# Minibinder substitutions against a CdiI immunity protein

The target was the CdiI immunity protein domain-containing protein from Enterobacterales.

Target sequence: MKIENVRYLLGCYFHQDWDCEASTDEGIMRLFVEKEQPEKVMLLKKEFEEILNSGEELTEDFLYENNGYYSPSADGLTVLQWFKKLNEAL

Starting binder sequence: SRYKYPRPTKSQLILRVIILRVYYNMPLSEEDKAILEDLLEQVDNAPSEEALVEVLEQVIAVVEAN

Co-folded model of the target and the binder:
């Protein structure tokens, strides 16, 4: 299962200073859609859907391992709930 | 719970993002990908700004060769 576009999103958009780029995670997703080619957006949607359909449990360690610094638990969300929210913002 | 990662300097963060953008957005050989993976580790472990400049020069060399 390919997740390289999820890794790219985490490392390049949800890095340690992500909140200097936008005030919310939804704002970050708007930047991604604005700045990236439509093909990359489509691939990211496909990867999110495959992850969500797999039922694989992910923790915030997965985010950290992929250079992501957003904390879904601070918003009361699991990682998968957060990915679903991000996918809906695409 | 896990110990906190040290917060990178601005230079480390900028260079990490540059390397990741090159890694994921350029058509690269497996050899060039391995070079960038090593450079990314060097950014995280850099002892000085001079070490970061050397990493940047190597990233530029990879970009220019492709």
């Amino acid at each position: 299962m390919k997740i390289e576009n999820v890794r790219y999103l985490l490392g390049c958009y949800f890095h340690q200073d992500w909140d200097c780029e936008a005030s919310t995670d939804e704002g970050i997703m708007r930047l991604f859609v604005e700045k990236e080619q439509p093909e990359k957006v489509m691939l990211l949607k496909k990867e999110f859907e495959e992850i969500l359909n797999s039922g694989e449990e992910l923790t915030e360690d997965f985010l950290y391992e992929n250079n992501g610094y957003y904390s879904p638990s601070a918003d009361g969300l699991t990682v998968l709930q957060w990915f679903k929210k991000l996918n809906e913002a695409l | 719970s896990r110990y906190k990662y040290p917060r990178p300097t601005k230079s480390q963060l900028i260079l990490r993002v540059i390397i990741l953008r090159v890694y994921y957005n350029m058509p690269l050989s497996e050899e060039d990908k391995a070079i960038l993976e090593d450079l990314l580790e060097q950014v995280d472990n850099a002892p000085s700004e001079e070490a970061l400049v050397e990493v940047l020069e190597q990233v530029i060399a990879v970009v220019e060769a492709n």

All structures and effects described here were computed by prediction, and none was confirmed by experiment.

## Step 1

The binder received p.Arg7Thr in a loop and p.Arg16Trp in helix 1. Neither arginine had assignable contacts, because the starting design could not be placed reliably on the target. What the pair produced was weaker predicted binding. The variant's placement was also uncertain, leaving the loss unexplained, and the starting design remained the parent, the best design so far.

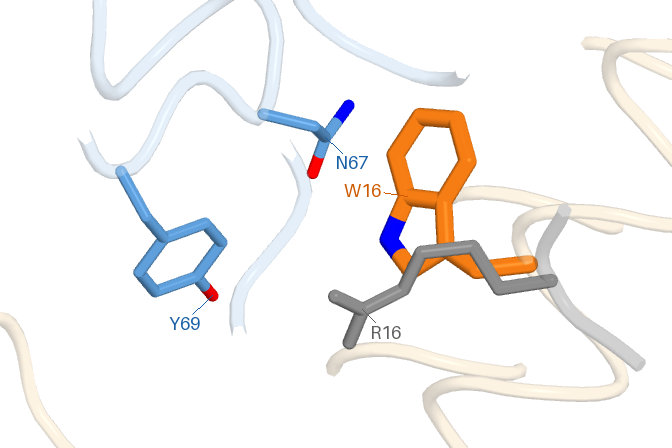
Binder p.Arg16Trp, with the old side chain in gray, the new one in orange, and target Asn67 and Tyr69 in blue. Throughout, dashed lines are the polar contacts of just the one model drawn; the description keeps to bonds found in a majority of the models.

## Step 2

The substitutions p.Leu13Met and p.Leu20Val changed two helix 1 leucines whose partners were unknown. With them introduced, the binder's predicted affinity fell. No dependable binding mode emerged, although valine's low helix propensity may have contributed.

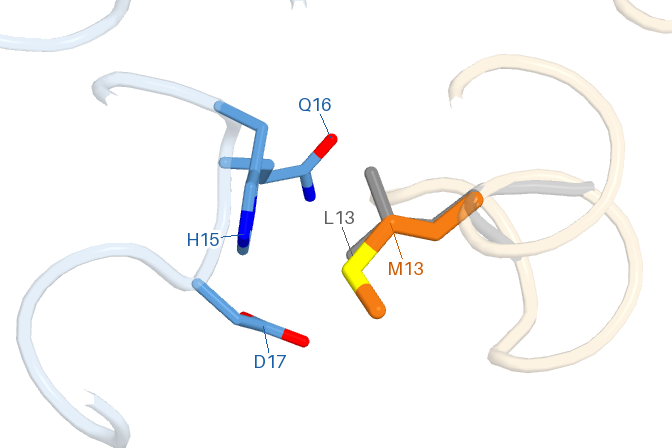
Binder p.Leu13Met with target His15, Gln16 and Asp17.

## Step 3

In the loop, p.Arg7Lys and p.Pro8Lys replaced residues with no established contacts. Carrying both, the modelled complex appeared about as stable as the parent's, and the parent was kept. Binder Lys7 lay against target Gln16, and the backbone of binder Lys8 hydrogen-bonded to the same residue, without evident benefit.

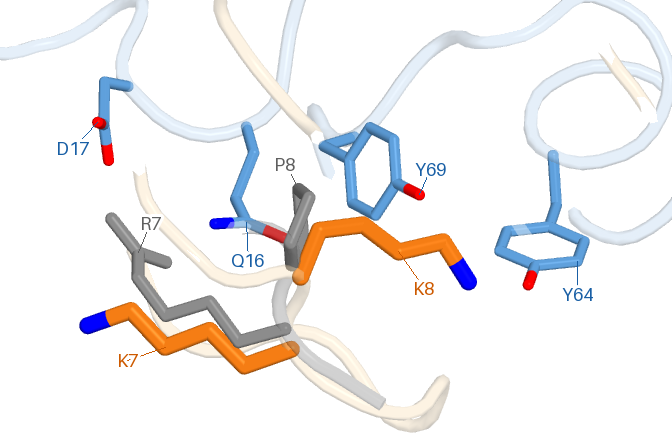
Binder p.Arg7Lys and p.Pro8Lys with target Gln16, Asp17, Tyr64 and Tyr69.

## Step 4

Helix 1 received p.Arg21Gln and p.Asn25Phe, again at positions without assignable partners. This variant's predicted affinity sank below the parent's. It had shed a charge and gained an aromatic ring, but its placement was too uncertain to show whether either mattered.

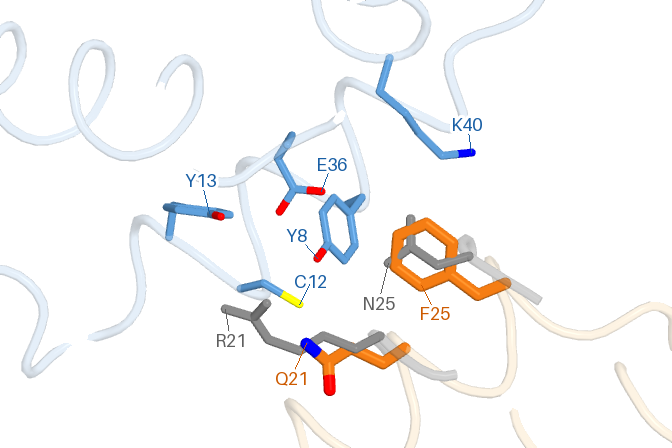
Binder p.Arg21Gln and p.Asn25Phe with target Tyr8, Cys12, Glu36 and Lys40.

## Step 5

Next came p.Pro8Leu in the loop and p.Val17Ile in helix 1, where the parent's contacts were still undefined. When the binder carried both, its predicted affinity rose, and this variant became the parent.

The backbone of binder Leu8 hydrogen-bonded to target Gln16, and binder Ile17 rested against target His15. Replacing proline frees a backbone amide, but Lys8 had also bonded to that glutamine without a gain. The leucine side chain or isoleucine's extra carbon may therefore have mattered.

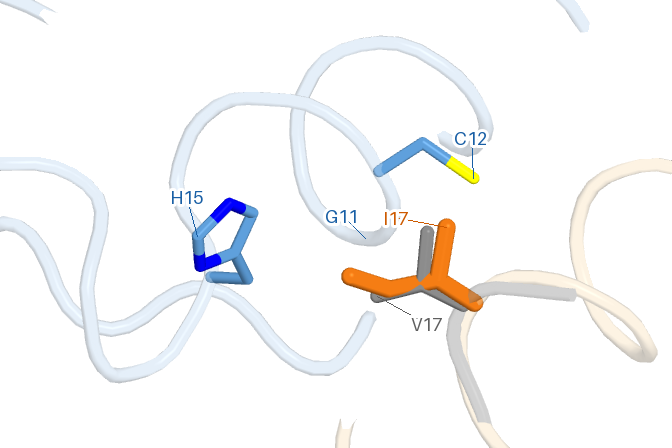
Binder p.Val17Ile with target Gly11, Cys12 and His15.

## Step 6

The substitutions p.Tyr3Arg in the loop and p.Val43Ala in helix 2 replaced residues that made no consistent contact with the target. What they produced was much tighter predicted binding, and both were carried forward.

Binder Arg3 lay against target Tyr64, while binder Ala43 formed no lasting contact. Arginine can stack favorably on an aromatic ring, but an indirect effect through helix 2 could not be excluded.

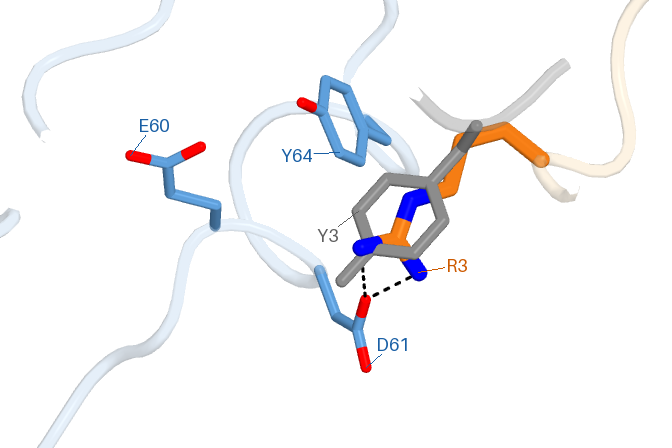
Binder p.Tyr3Arg with target Glu60, Asp61 and Tyr64.

## Step 7

In helix 1, p.Leu13Phe replaced a leucine touching target His15, Gln16 and Asp17, and p.Ile17Val shortened the isoleucine on target His15. With these introduced, predicted affinity fell sharply.

Binder Phe13 kept the same neighbors, but Val17 only grazed target Gly11, Cys12 and His15. The salt bridge from binder Arg21 to target Glu36 also disappeared. Looser packing at 17, or a ring nudging the helix at 13, may have been responsible.

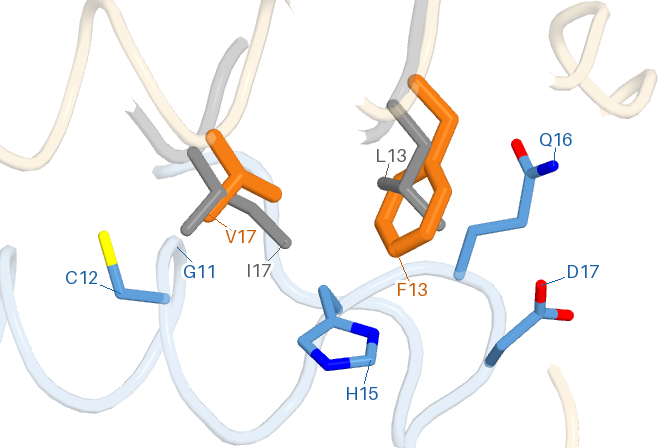
Binder p.Leu13Phe and p.Ile17Val with target Gly11, Cys12, His15, Gln16 and Asp17.

## Step 8

Helix 1 received p.Ile17Leu, at the contact with target His15, and p.Tyr24Trp, where tyrosine covered target Glu4, Arg7 and Tyr8. Carrying these, the modelled complex appeared less stable than the parent's.

Binder Leu17 reached target Cys12 as well as His15, and binder Trp24 kept the tyrosine's partners. The contacts did not explain the loss, though altered branching or a larger ring may have fitted less well.

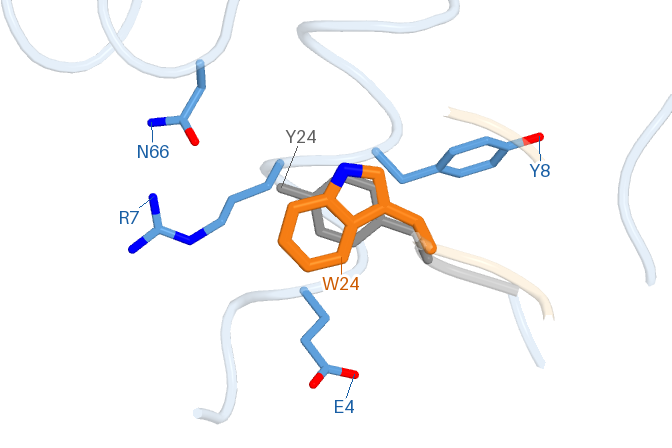
Binder p.Tyr24Trp with target Glu4, Arg7, Tyr8 and Asn66.

## Step 9

This step paired p.Leu13Tyr with p.Arg21Ile in helix 1. The leucine had touched target His15, Gln16 and Asp17, while the arginine had hydrogen-bonded to target Tyr8 and formed a salt bridge with Glu36. The variant's predicted affinity sank far below the parent's.

Binder Tyr13 gained a hydrogen bond to target Asp17 but left His15, and binder Ile21 merely brushed target Tyr8 and Cys12. Lost polar bonding at 21, or aromatic bulk at 13, plausibly outweighed the new bond.

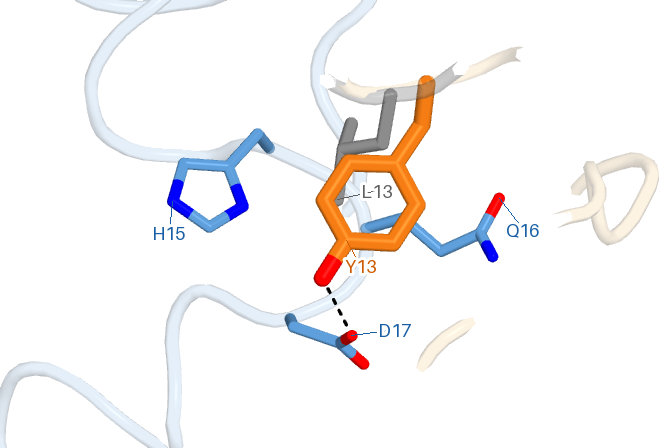
Binder p.Leu13Tyr with target His15, Gln16 and Asp17.

## Step 10

In helix 1, p.Tyr24Phe removed the hydroxyl from the ring on target Glu4, Arg7 and Tyr8, while in helix 2, p.Leu40Lys replaced a leucine with no regular target partner. When the binder carried both, its predicted affinity rose greatly, giving a new parent.

Binder Phe24 retained the ring's contacts and binder Lys40 hydrogen-bonded to target Asn67, although binder Leu13 no longer pressed against target His15. The gain could have come from lysine's long polar reach, from no longer having to accommodate a hydroxyl, or from both.

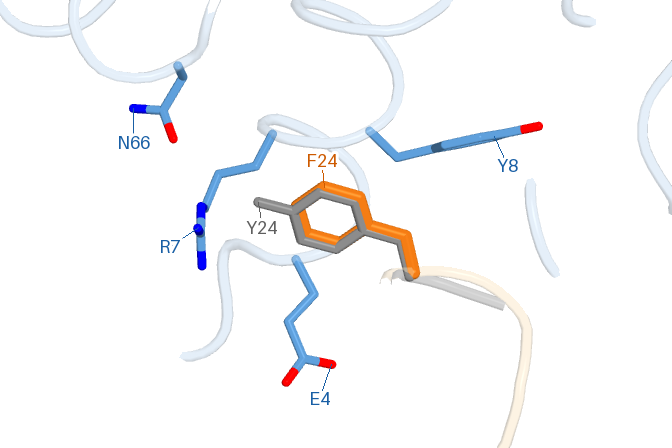
Binder p.Tyr24Phe with target Glu4, Arg7, Tyr8 and Asn66.

## Step 11

Here p.Arg7Leu changed a loop residue that skimmed target Gln16, and p.Leu20Ser changed a helix 1 residue seated on target Gly11, Cys12 and Asn67. What they produced was much weaker predicted binding.

Binder Leu7 settled against target Gln16, but binder Ser20 hardly reached target Tyr8 and Cys12, and binder Lys40 lost its bond to target Asn67. A glycine leaves room on a helix surface, and serine was probably too small and polar to fill it.

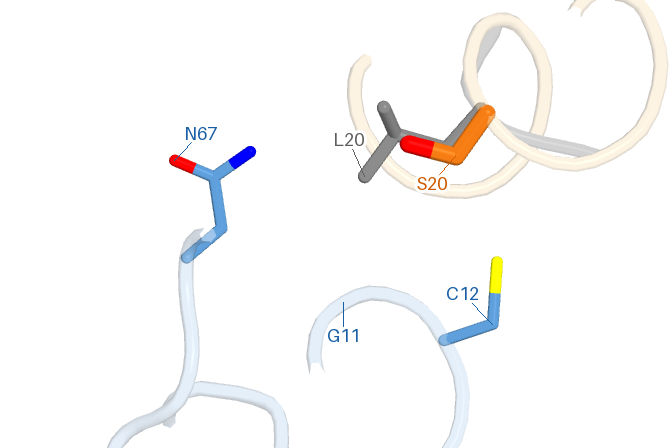
Binder p.Leu20Ser with target Gly11, Cys12 and Asn67.

## Step 12

The loop substitution p.Arg2Lys came with p.Arg21Glu in helix 1. Binder Arg2 had touched target Tyr64 and hydrogen-bonded to the backbone of target Gly68, while binder Arg21 had bonded to target Tyr8 and Glu36. With both introduced, predicted affinity held roughly steady, and the parent was retained.

Binder Lys2 only brushed target Tyr69 and Ser71. Binder Glu21 lacked the salt bridge, yet still hydrogen-bonded to target Tyr8 and lay against it and Cys12. Tolerance of a charge reversal suggested that engaging this tyrosine mattered more than pairing charges.

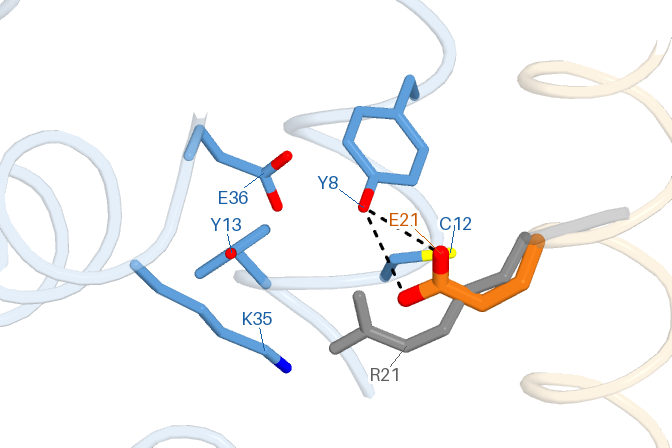
Binder p.Arg21Glu with target Tyr8, Cys12, Lys35 and Glu36.

## Step 13

Helix 1 received p.Leu20Tyr and p.Asn25Gln. The leucine had covered target Gly11, Cys12 and Asn67, and the asparagine had touched target Tyr8 and hydrogen-bonded to target Lys40. Carrying the pair, the modelled complex appeared far less stable than the parent's.

Binder Tyr20 kept leucine's neighbors and hydrogen-bonded to target Asn67, while binder Arg16 lost its own bond to that residue. Binder Gln25 bonded to target Tyr8 instead of target Lys40. The larger side chains may have displaced better interactions than they supplied.

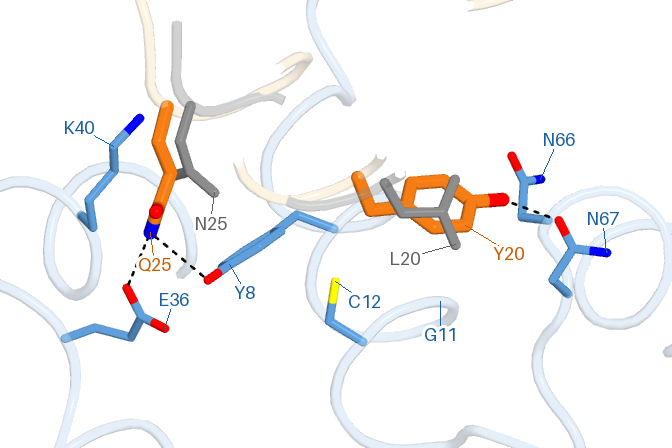
Binder p.Leu20Tyr and p.Asn25Gln with target Tyr8, Gly11, Cys12, Lys40 and Asn67.

## Step 14

In the loop, p.Leu8Arg changed the residue whose backbone bonded to target Gln16, and in helix 1, p.Phe24Tyr restored the hydroxyl to the ring on target Glu4, Arg7 and Tyr8. This variant's predicted affinity dropped far below the parent's.

Binder Arg8 kept the backbone bond, and binder Arg7 gained a salt bridge to target Asp17, but binder Tyr24 lost contact with target Arg7. Tyrosine had reached that arginine in earlier designs, so the hydroxyl was not a complete explanation, and losing leucine may also have been costly.

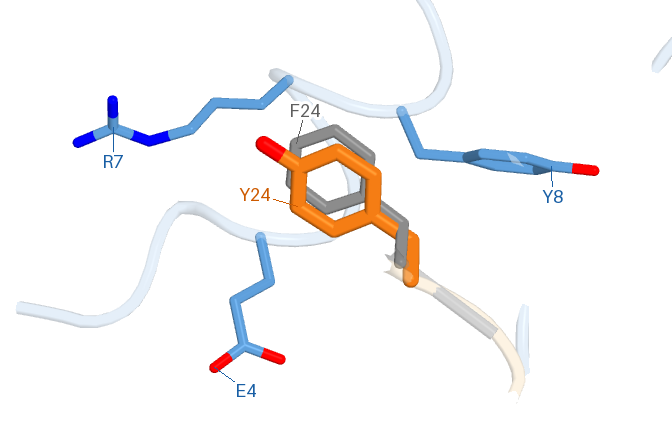
Binder p.Phe24Tyr with target Glu4, Arg7 and Tyr8.

## Step 15

This time p.Phe24Tyr, facing target Glu4, Arg7 and Tyr8, accompanied p.Asn25Met, where asparagine had engaged target Tyr8 and Lys40. When the binder carried both, its predicted affinity fell.

Binder Tyr24 kept the ring's partners. Binder Met25 touched target Tyr8 but made no hydrogen bond to target Lys40, a plausible cost, and binder Arg16 switched its bond from target Asn67 to Tyr69.

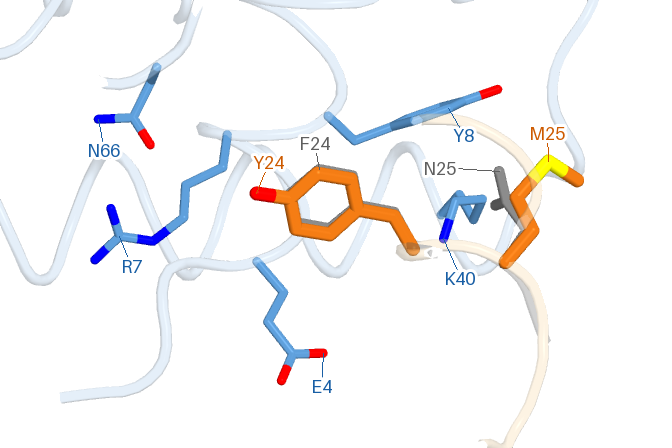
Binder p.Phe24Tyr and p.Asn25Met with target Glu4, Arg7, Tyr8 and Lys40.

## Step 16

The substitutions p.Asn25Trp in helix 1 and p.Lys40Asn in helix 2 replaced residues hydrogen-bonded to target Lys40 and Asn67, respectively. What they produced was far weaker predicted binding.

Binder Trp25 kept only the contact with target Tyr8, and binder Asn40, presumably too short, found no lasting partner. The missing hydrogen bonds probably outweighed a new salt bridge between binder Arg7 and target Asp17.

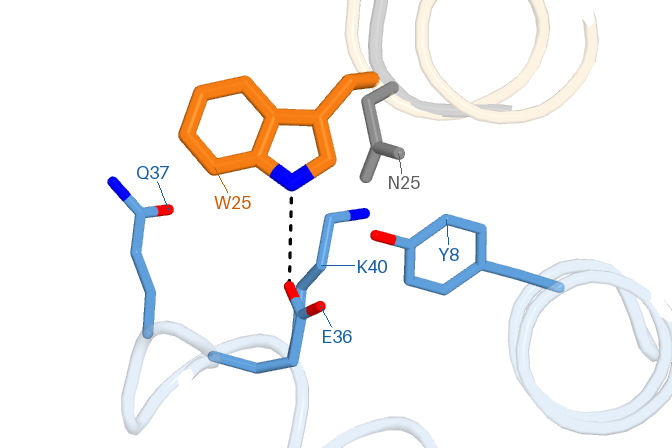
Binder p.Asn25Trp with target Tyr8, Glu36, Gln37 and Lys40.

## Step 17

In the loop, p.Tyr5Glu replaced a ring resting on target Tyr64 and Tyr69, while in helix 1, p.Asn25Phe replaced the partner of target Tyr8 and Lys40. With these introduced, predicted affinity fell, and the parent was kept.

The binder shifted on the target, and its Glu5 made no persistent contact. Binder Phe25 touched target Tyr8 and Lys40 without hydrogen bonding, and binder Arg16 again traded target Asn67 for Tyr69. Either the lost aromatic packing or the altered bonding could have caused the decline.

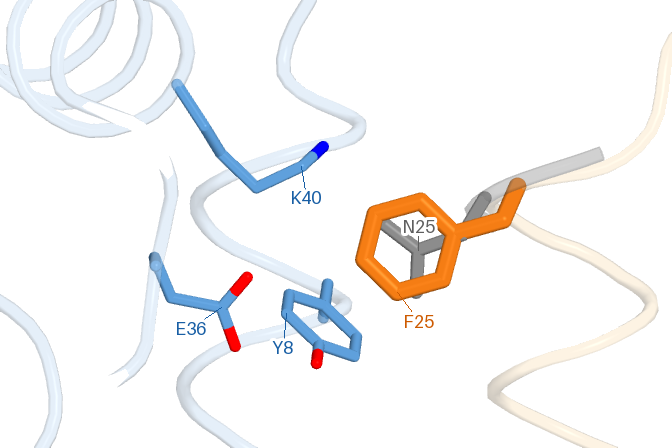
Binder p.Asn25Phe with target Tyr8, Glu36 and Lys40.

## The resulting design and the target's preferences

The best design arose in step 10 and carried p.Tyr3Arg, p.Pro8Leu, p.Val17Ile, p.Tyr24Phe, p.Leu40Lys and p.Val43Ala. Its interface was confidently modelled, and its predicted binding far exceeded the starting design's.

Final binder sequence: SRRKYPRLTKSQLILRIIILRVYFNMPLSEEDKAILEDLKEQADNAPSEEALVEVLEQVIAVVEAN

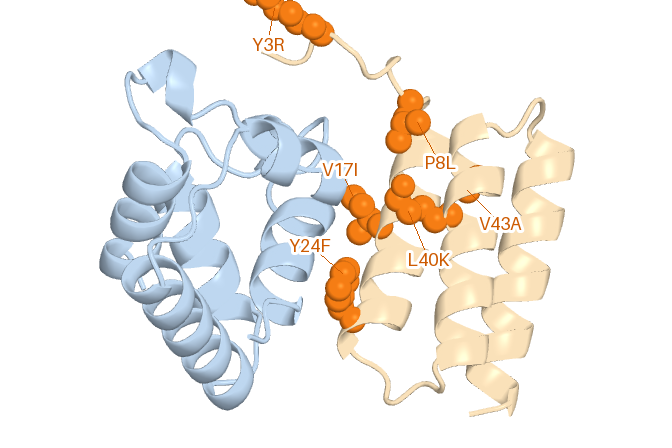
The whole final complex, with the target in pale blue, the binder in pale orange and side chains that differ from the start as orange spheres.

Because substitutions came in pairs, preferences at single positions remained inferences. The predictions favored a helix with a closely fitted hydrophobic face: binder Leu13 on target Gln16 and Asp17, binder Ile17 on target His15, binder Leu20 over target Gly11, Cys12 and Asn67, and binder Phe24 across target Glu4, Arg7 and Tyr8.

Around that face, they favored hydrogen bonds from binder Arg16 and Lys40 to target Asn67, and from binder Asn25 to target Lys40. Binder position 21 seemed to need a polar side chain that reached target Tyr8, with either charge tolerated.

In the binder's loop, they favored Leu8, with its backbone bonded to target Gln16, and an aromatic Tyr5 against target Tyr64 and Tyr69. Binder Arg2 and Lys4 also touched target Tyr64, whereas binder Arg3, despite arriving with a large gain, was not among the final contacts.

The changes to avoid, as far as these predictions went, were aromatic rings at binder positions 13 and 20, valine or leucine at 17, serine at 20, isoleucine at 21, rings larger than phenylalanine at 24, bulkier replacements for asparagine at 25, and a short side chain at 40. A new hydrogen bond or salt bridge often failed to compensate when the existing contacts were disturbed.